# Mutating a minibinder against SpaR

The target was the transcriptional regulatory protein SpaR.

Target sequence: MAKILAVDDEKDILVLIQNILRRDQHQVDILDHVHGQPPDVFQGYDLILLDVMMPDIDGFELCKQIRPLVDCPILFLTAKTEEEAIVKGLITGGDDYITKPFGVRELSARVNAHLRRERRDKHQSKRVISGFLFHFDSKEVFINNNKLNLTKNEYKICEFLAQHKGRTFSREQIYEEIYGLEGNALYSTITEFIRTIRKKCKEHNADPIKTVWGVGYKWE

Starting binder: MPPEDREELEEIRRGFIELADAIANPKSSNVARQFTELLVEFLLGGEVDPAVLRQAIADFRKYMMRQLSPSQQRRAERLFRRMEALV

Co-folded model of the target and the binder:
Amino acid sequence: MAKILAVDDEKDILVLIQNILRRDQHQVDILDHVHGQPPDVFQGYDLILLDVMMPDIDGFELCKQIRPLVDCPILFLTAKTEEEAIVKGLITGGDDYITKPFGVRELSARVNAHLRRERRDKHQSKRVISGFLFHFDSKEVFINNNKLNLTKNEYKICEFLAQHKGRTFSREQIYEEIYGLEGNALYSTITEFIRTIRKKCKEHNADPIKTVWGVGYKWE
Amino acid sequence: MPPEDREELEEIRRGFIELADAIANPKSSNVARQFTELLVEFLLGGEVDPAVLRQAIADFRKYMMRQLSPSQQRRAERLFRRMEALV
């Protein structure tokens, strides 16, 4: 399931697109005009379908305006060869175009291919480290098919140490990773997080975090 | 889908394609053809949420009534009633 925005001044094409993509369980929002819309209406989508030729704004100019705000693929809807040449000049590695008129299967296949590629090109979404299965997208960790009930900061610590398996980090280094240079918490908070993480891991017969006495902590 | 219902659906599909082909604007004709194929795929697949299917039929009906002459509208409405009986 993905969240998709379709932008086109032709309402009937937007309704067709909604019906095509709802078959694949996608949520499809539509936008039949751009003037007066706040820029944040384009945010939060997994993919944007964008008509090239709209009466109130050039779709190429819209793309330039919104590109800094969105990092999802933009699939251009184009009607003619002249538009194709211009679109090719604007396409980045994750973008593509679809020629109008389009078919049900063509639209569905192209959209789903880009959604699958985005999931694969998104940095490795899952990784097994020392028997722990990390889900990087959902910020969850599993051991022996059991979810560890980690808080946000406990997860961040586990992720950081596990991704640098074998390297020792001081309490202060871990603090900076979690809170940055502007943190208001005490360094002793890291010690309590480690203690709690160890307790939770011990409930599943695991002890991944080692103390290097006088130095800090590491994932083994 | 029972064989009788598959034959009925094919007759319905052909009827909608004939109406779509009668639409003079090529873009509008293509929208009608694609809606027809989508609804046929929904009914053949048999696992579409009934609410999604009913919304698609409603959207297609609204679209076709805007495109068609009164006599064509009457033919389309008969086809829609036959299609809804398969739901």

All structures were computer models, and the effects on binding were predicted from their interfaces rather than measured.

## 1. K27Y and V31L

The K27Y/V31L mutant ranked far worse than the starting design. In binder helix 2, Lys27 had grazed the target's Glu10, and Val31 its Asp12, Ile13 and Leu16. Larger side chains may have crowded this edge, but the mutant could not be placed reliably on SpaR, leaving the cause uncertain.

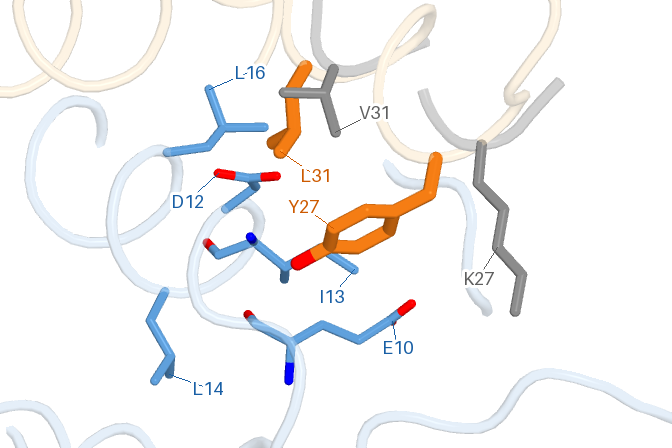
K27Y and V31L overlaid on the earlier pose near target Glu10, Asp12, Ile13 and Leu16, with old side chains gray, new ones orange and target residues blue. Dashes in these pictures mark polar contacts in a single prediction; some don't hold up in repeat predictions, and the text doesn't count them.

## 2. Q34M and E41F

Q34M with E41F reduced predicted binding. Binder Met34 still lay against target Leu16 but lacked the glutamine's hydrogen bond to the target's Val104 backbone. Binder Phe41 touched target Arg23 and Arg105 without the salt bridges that glutamate had made to both. Either polar loss could have contributed.

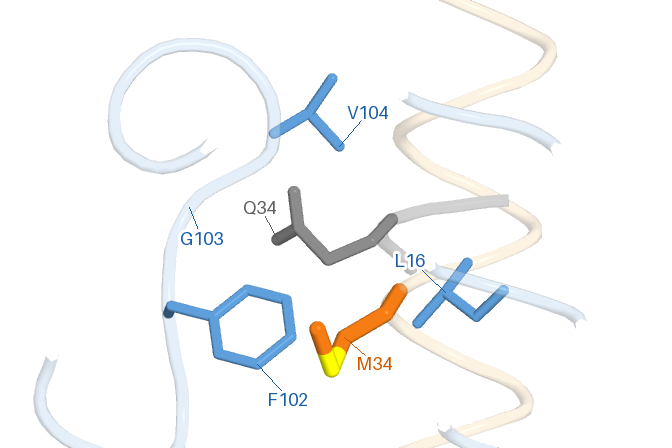
Q34M beside target Leu16, Phe102, Gly103 and Val104.

## 3. Q34N and F35E

Combining Q34N and F35E gave a far poorer predicted binder, with no dependable binding geometry. Binder Phe35 had covered target Val15, Leu16 and Asn19, a largely nonpolar patch that probably disfavors a carboxylate. The shorter Asn34 may also have been unable to reach the target backbone.

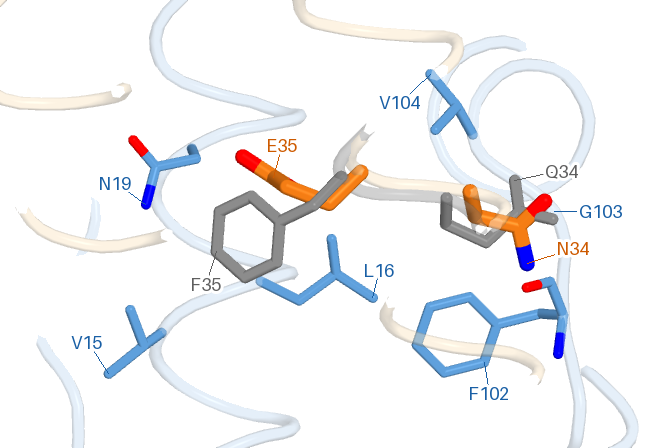
Q34N and F35E overlaid on the earlier pose near target Val15, Leu16, Asn19 and Val104.

## 4. F35N and Y63M

The mutant carrying F35N and Y63M underperformed greatly in silico, and its position on the target was uncertain. The binder lost two aromatic rings, Phe35 from the patch around target Leu16 and Tyr63 from beside target Asp12. A small, polar asparagine would be expected to cover that patch poorly.

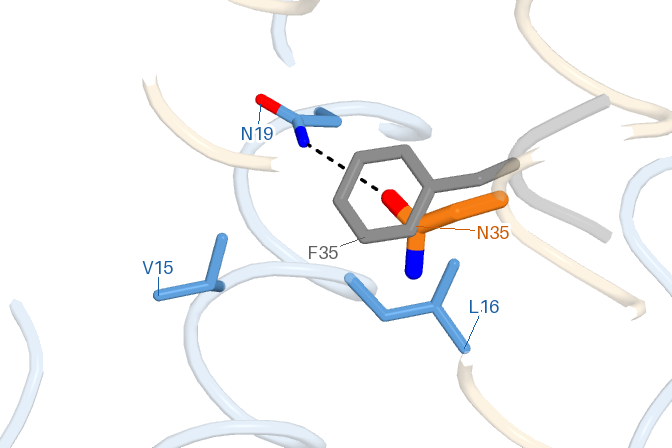
F35N with target Val15, Leu16 and Asn19.

## 5. V31M and L38Y

Predicted binding fell sharply with V31M and L38Y. Binder Leu38 had nestled among target Asn19, Ile20 and Val104, where tyrosine may have been too bulky. No trustworthy complex emerged to test that idea or to reveal the role of the binder's longer Met31.

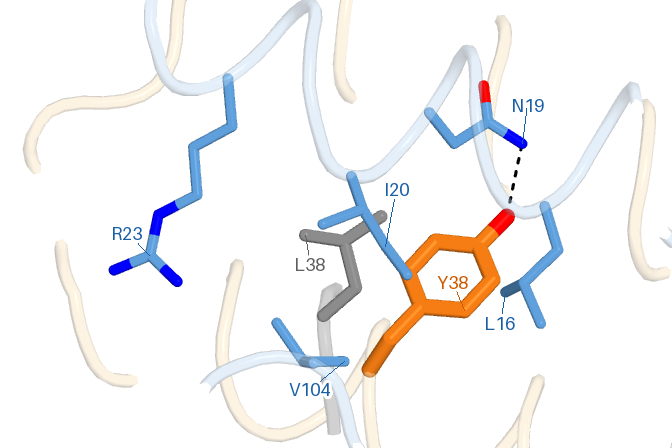
L38Y among target Leu16, Asn19, Ile20, Arg23 and Val104.

## 6. F42D and Y63M

Together, F42D and Y63M were predicted to boost binding greatly. In binder helix 2, Phe42 had rested against target Arg23, whereas Asp42 formed a salt bridge with it. In helix 3, Met63 kept the tyrosine's contact with target Asp12.

Elsewhere, binder Val31 settled against target Asp12 and Ile13, binder Gln34 moved its hydrogen bond from the backbone of target Val104 to that of Phe102, and binder Glu41 gave up its bridge to Arg23. The new charge pair was a plausible source of the gain, although neither mutation was tested alone. Both were carried forward in the best design so far.

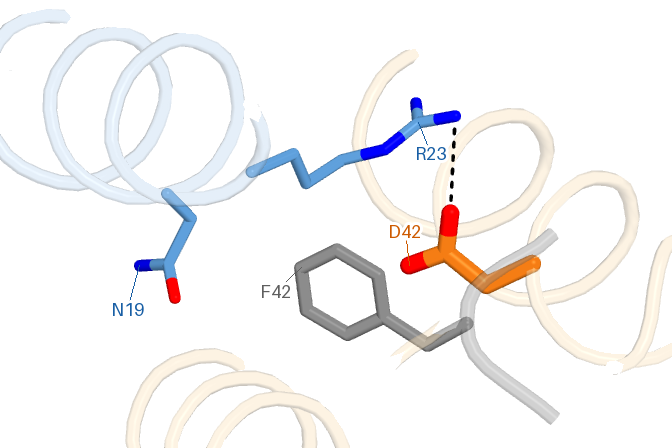
F42D beside target Asn19 and Arg23.

## 7. Q34R and L43F

Adding Q34R and L43F left predicted binding essentially unchanged, and neither was kept. Like glutamine, binder Arg34 was long enough to lie along target Leu16 and hydrogen-bond to the target's Phe102 backbone. Binder position 43 made no lasting contact with either side chain.

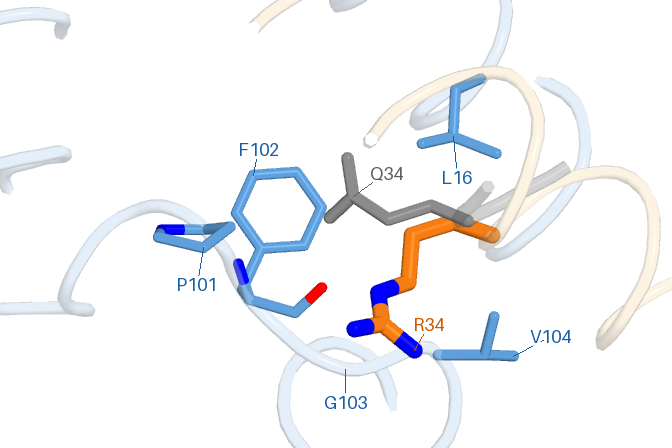
Q34R near target Leu16, Pro101 and Phe102.

## 8. F35W and E41Q

The F35W/E41Q mutant ranked about level with the best design so far and was set aside. Binder Trp35 covered target Val15, Leu16 and Asn19 as phenylalanine had, suggesting room for a larger ring. The binder's neutral Gln41 lost the salt bridge to target Arg105, so that bridge either mattered little or was compensated for.

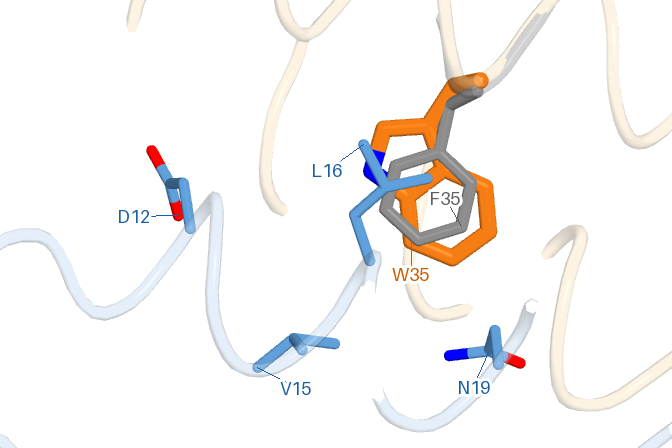
F35W with target Asp12, Val15, Leu16 and Asn19.

## 9. Q34M and R66L

Q34M paired with R66L made little difference in silico and was not retained. Binder Met34 lost the hydrogen bond to the target backbone but touched target Leu16, Pro101 and Phe102. Leucine at binder position 66 abolished a salt bridge to target Asp12. The added nonpolar contact may have offset these losses, or neither bond was essential.

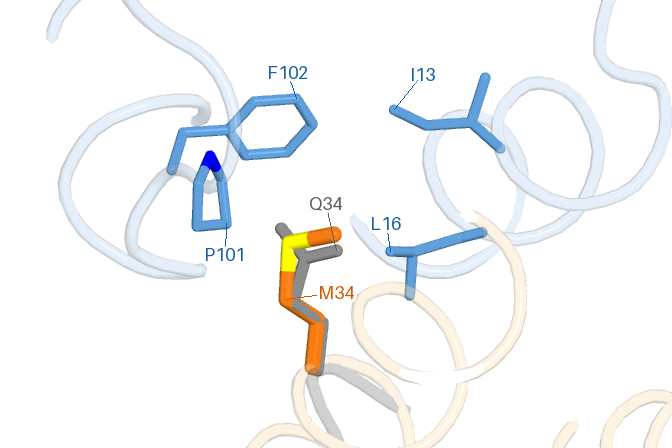
Q34M near target Ile13, Leu16, Pro101 and Phe102.

## 10. F35Y and L53I

With F35Y and L53I, the mutant outperformed the best design so far in silico and replaced it. Binder Tyr35 no longer leaned on target Val15, but kept its ring against Leu16 and Asn19 and gained a hydrogen bond to the latter. Ile53, in binder helix 3, just reached target Arg23.

Binder Lys27 and Val48 also gained contacts with target Glu10 and Arg23, respectively, while binder Val31 loosened from target Asp12 and Ile13. A ring bearing a hydroxyl plausibly suited the partly polar patch, but the contributions of the two mutations were not separated.

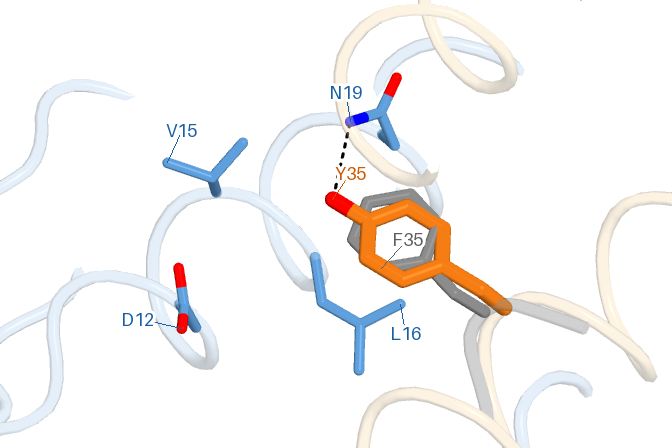
F35Y with target Asp12, Val15, Leu16 and Asn19.

## 11. A56Y and D59P

A56Y and D59P were predicted to diminish binding severely. In binder helix 3, Ala56 had sat against target Asn19, while Asp59 hydrogen-bonded to that residue and touched target Val15. Tyrosine may not have fitted, and proline could both remove the bond and distort the helix. Without a reliable model of the complex, these remained inferences.

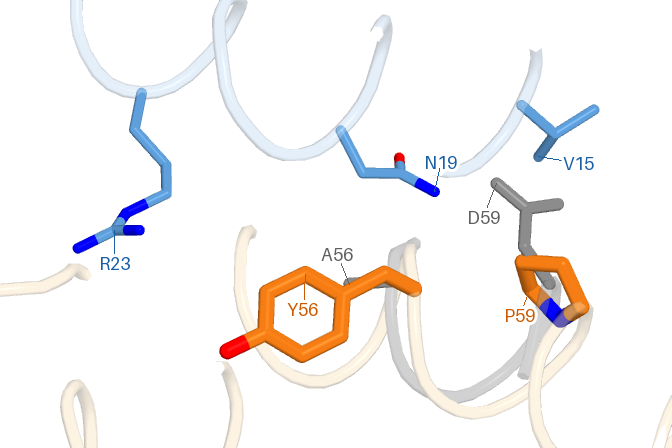
A56Y and D59P near target Val15, Asn19 and Arg23.

## 12. E4A and S69N

The ranking hardly moved with E4A and S69N, which were not adopted. Binder position 4, in helix 1, and position 69, in a loop, had no persistent contact with SpaR before or after mutation, consistent with the neutral result.

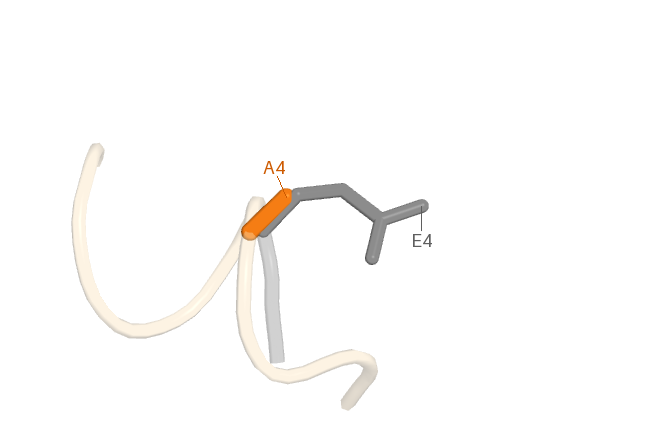
E4A, with no target residue close enough to be drawn.

## 13. I53V and D59L

The I53V/D59L mutant was a much poorer predicted binder. Binder Val53 lost the slight contact with target Arg23. Binder Leu59 could not reproduce the aspartate's hydrogen bond to target Asn19 and instead met target Asp12 and Leu16, with the binder docked differently. This suggested, without isolating it, a role for Asp59 in positioning the binder.

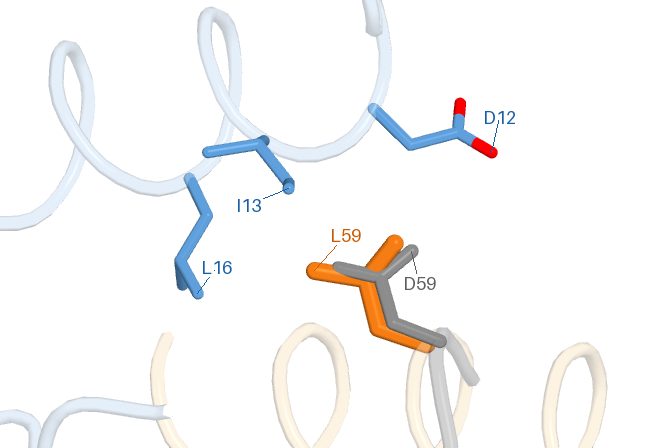
D59L near target Asp12, Ile13 and Leu16, with the old binder overlaid on the new pose.

## 14. Q34R and D42N

Introducing Q34R and D42N greatly reduced predicted binding, and no convincing placement was found. Neutral asparagine at binder position 42 could not maintain the salt bridge to target Arg23. Because Q34R had been tolerated in mutant 7, the lost charge was the likelier cause, although the surrounding sequence differed.

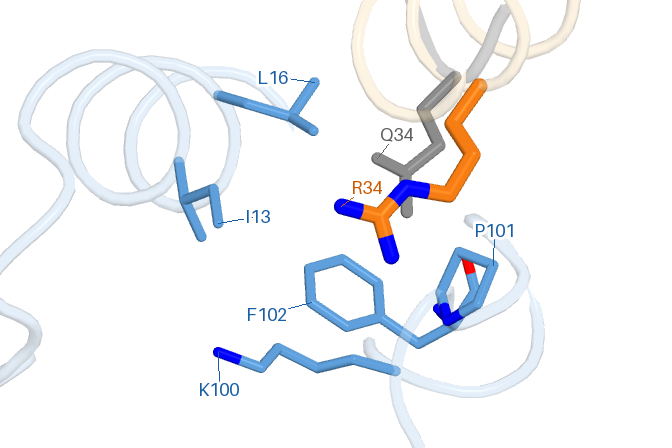
Q34R overlaid on the earlier pose near target Leu16, Lys100, Pro101 and Phe102.

## 15. Q34M and M63G

Q34M combined with M63G ranked worse than the best design so far. Binder Met34 again exchanged a hydrogen bond for nonpolar contact at target Phe102, while binder Gly63 scarcely reached target Asp12. Glycine offers no side chain and tends to destabilize helices, so it may explain why this mutant fell back when mutant 9, also carrying Q34M, did not.

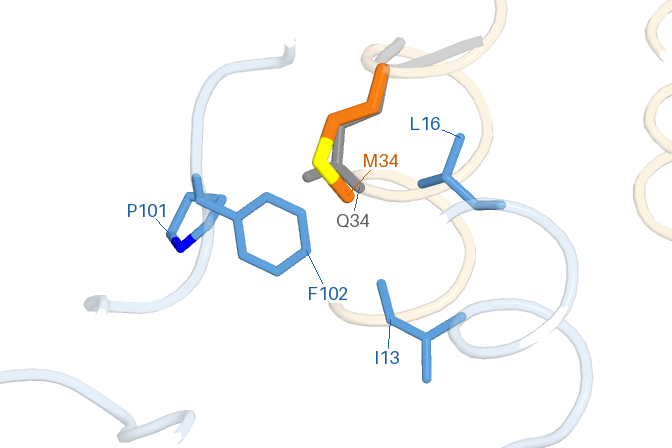
Q34M beside target Ile13, Leu16, Pro101 and Phe102.

## 16. N30V and L38F

The N30V/L38F mutant underperformed by a wide margin in silico. Binder Val30 preserved the contact with target Pro101, and binder Phe38 kept the leucine's partners while adding target Leu16. However, binder Lys27, Tyr35 and Glu37 lost their packing against target Glu10, Asn19 and Val104, respectively. The ring may have wedged the surfaces apart, which would agree with the result for L38Y in mutant 5.

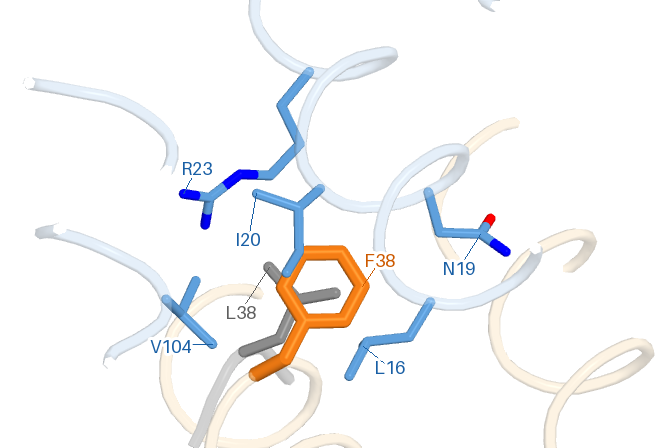
L38F among target Leu16, Asn19, Ile20, Arg23 and Val104.

## 17. L39Y and V48Y

Predicted binding stayed about the same with L39Y and V48Y, so neither was carried forward. Binder Tyr39 lost a marginal contact with target Arg23, while Tyr48, in a binder loop, rested on that arginine as valine had. A new hydrogen bond from binder Glu37 to the target's Val104 backbone brought no evident net benefit.

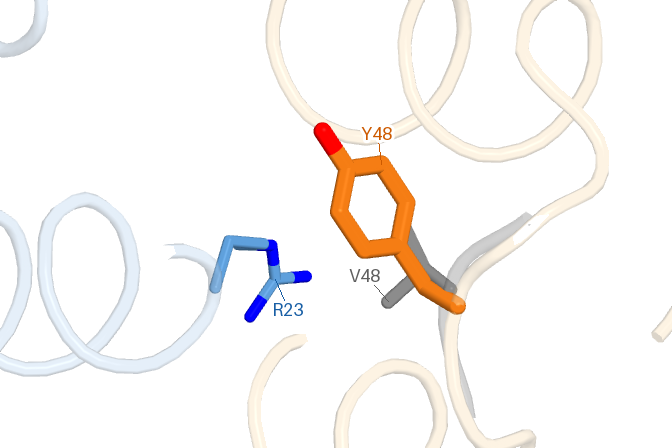
V48Y beside target Arg23.

## What the predictions favor

The best design overall was mutant 10, which carried F35Y, F42D, L53I and Y63M and ranked far better than the start.

Final binder: MPPEDREELEEIRRGFIELADAIANPKSSNVARQYTELLVEDLLGGEVDPAVIRQAIADFRKMMMRQLSPSQQRRAERLFRRMEALV

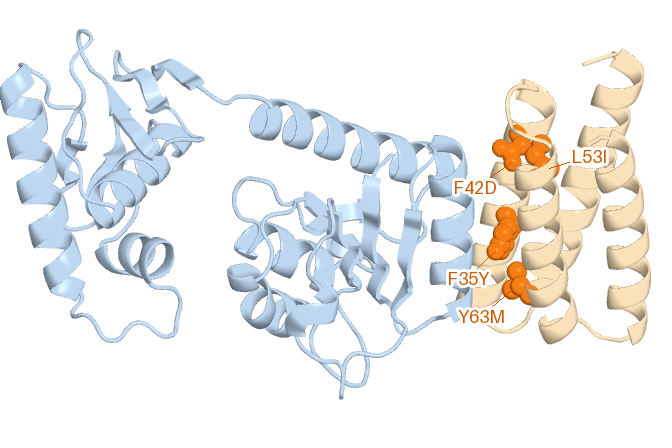
The final complex, with the target pale blue, the binder pale orange and the side chains that differ from the start as orange spheres.

In this confidently modelled interface, binder helices 2 and 3 made most of the contacts. Because mutations came in pairs, the preferences at single positions are inferences.

On binder helix 2, the predictions favor an aromatic residue at 35 over target Leu16, particularly a tyrosine that can hydrogen-bond to target Asn19. They also favor leucine at 38 against target Ile20 and Val104, and aspartate at 42 opposite target Arg23. On helix 3, they favor aspartate at 59 as a second partner for target Asn19, and a substantial side chain such as methionine at 63 beside target Asp12.

Binder position 34 could accept other long side chains in some combinations, and the salt bridges from binder positions 41 and 66 each appeared dispensable in one mutant. The changes to avoid are nonaromatic polar residues at 35, aromatic rings at 38, loss of the charge at 42, proline or leucine at 59, and glycine at 63.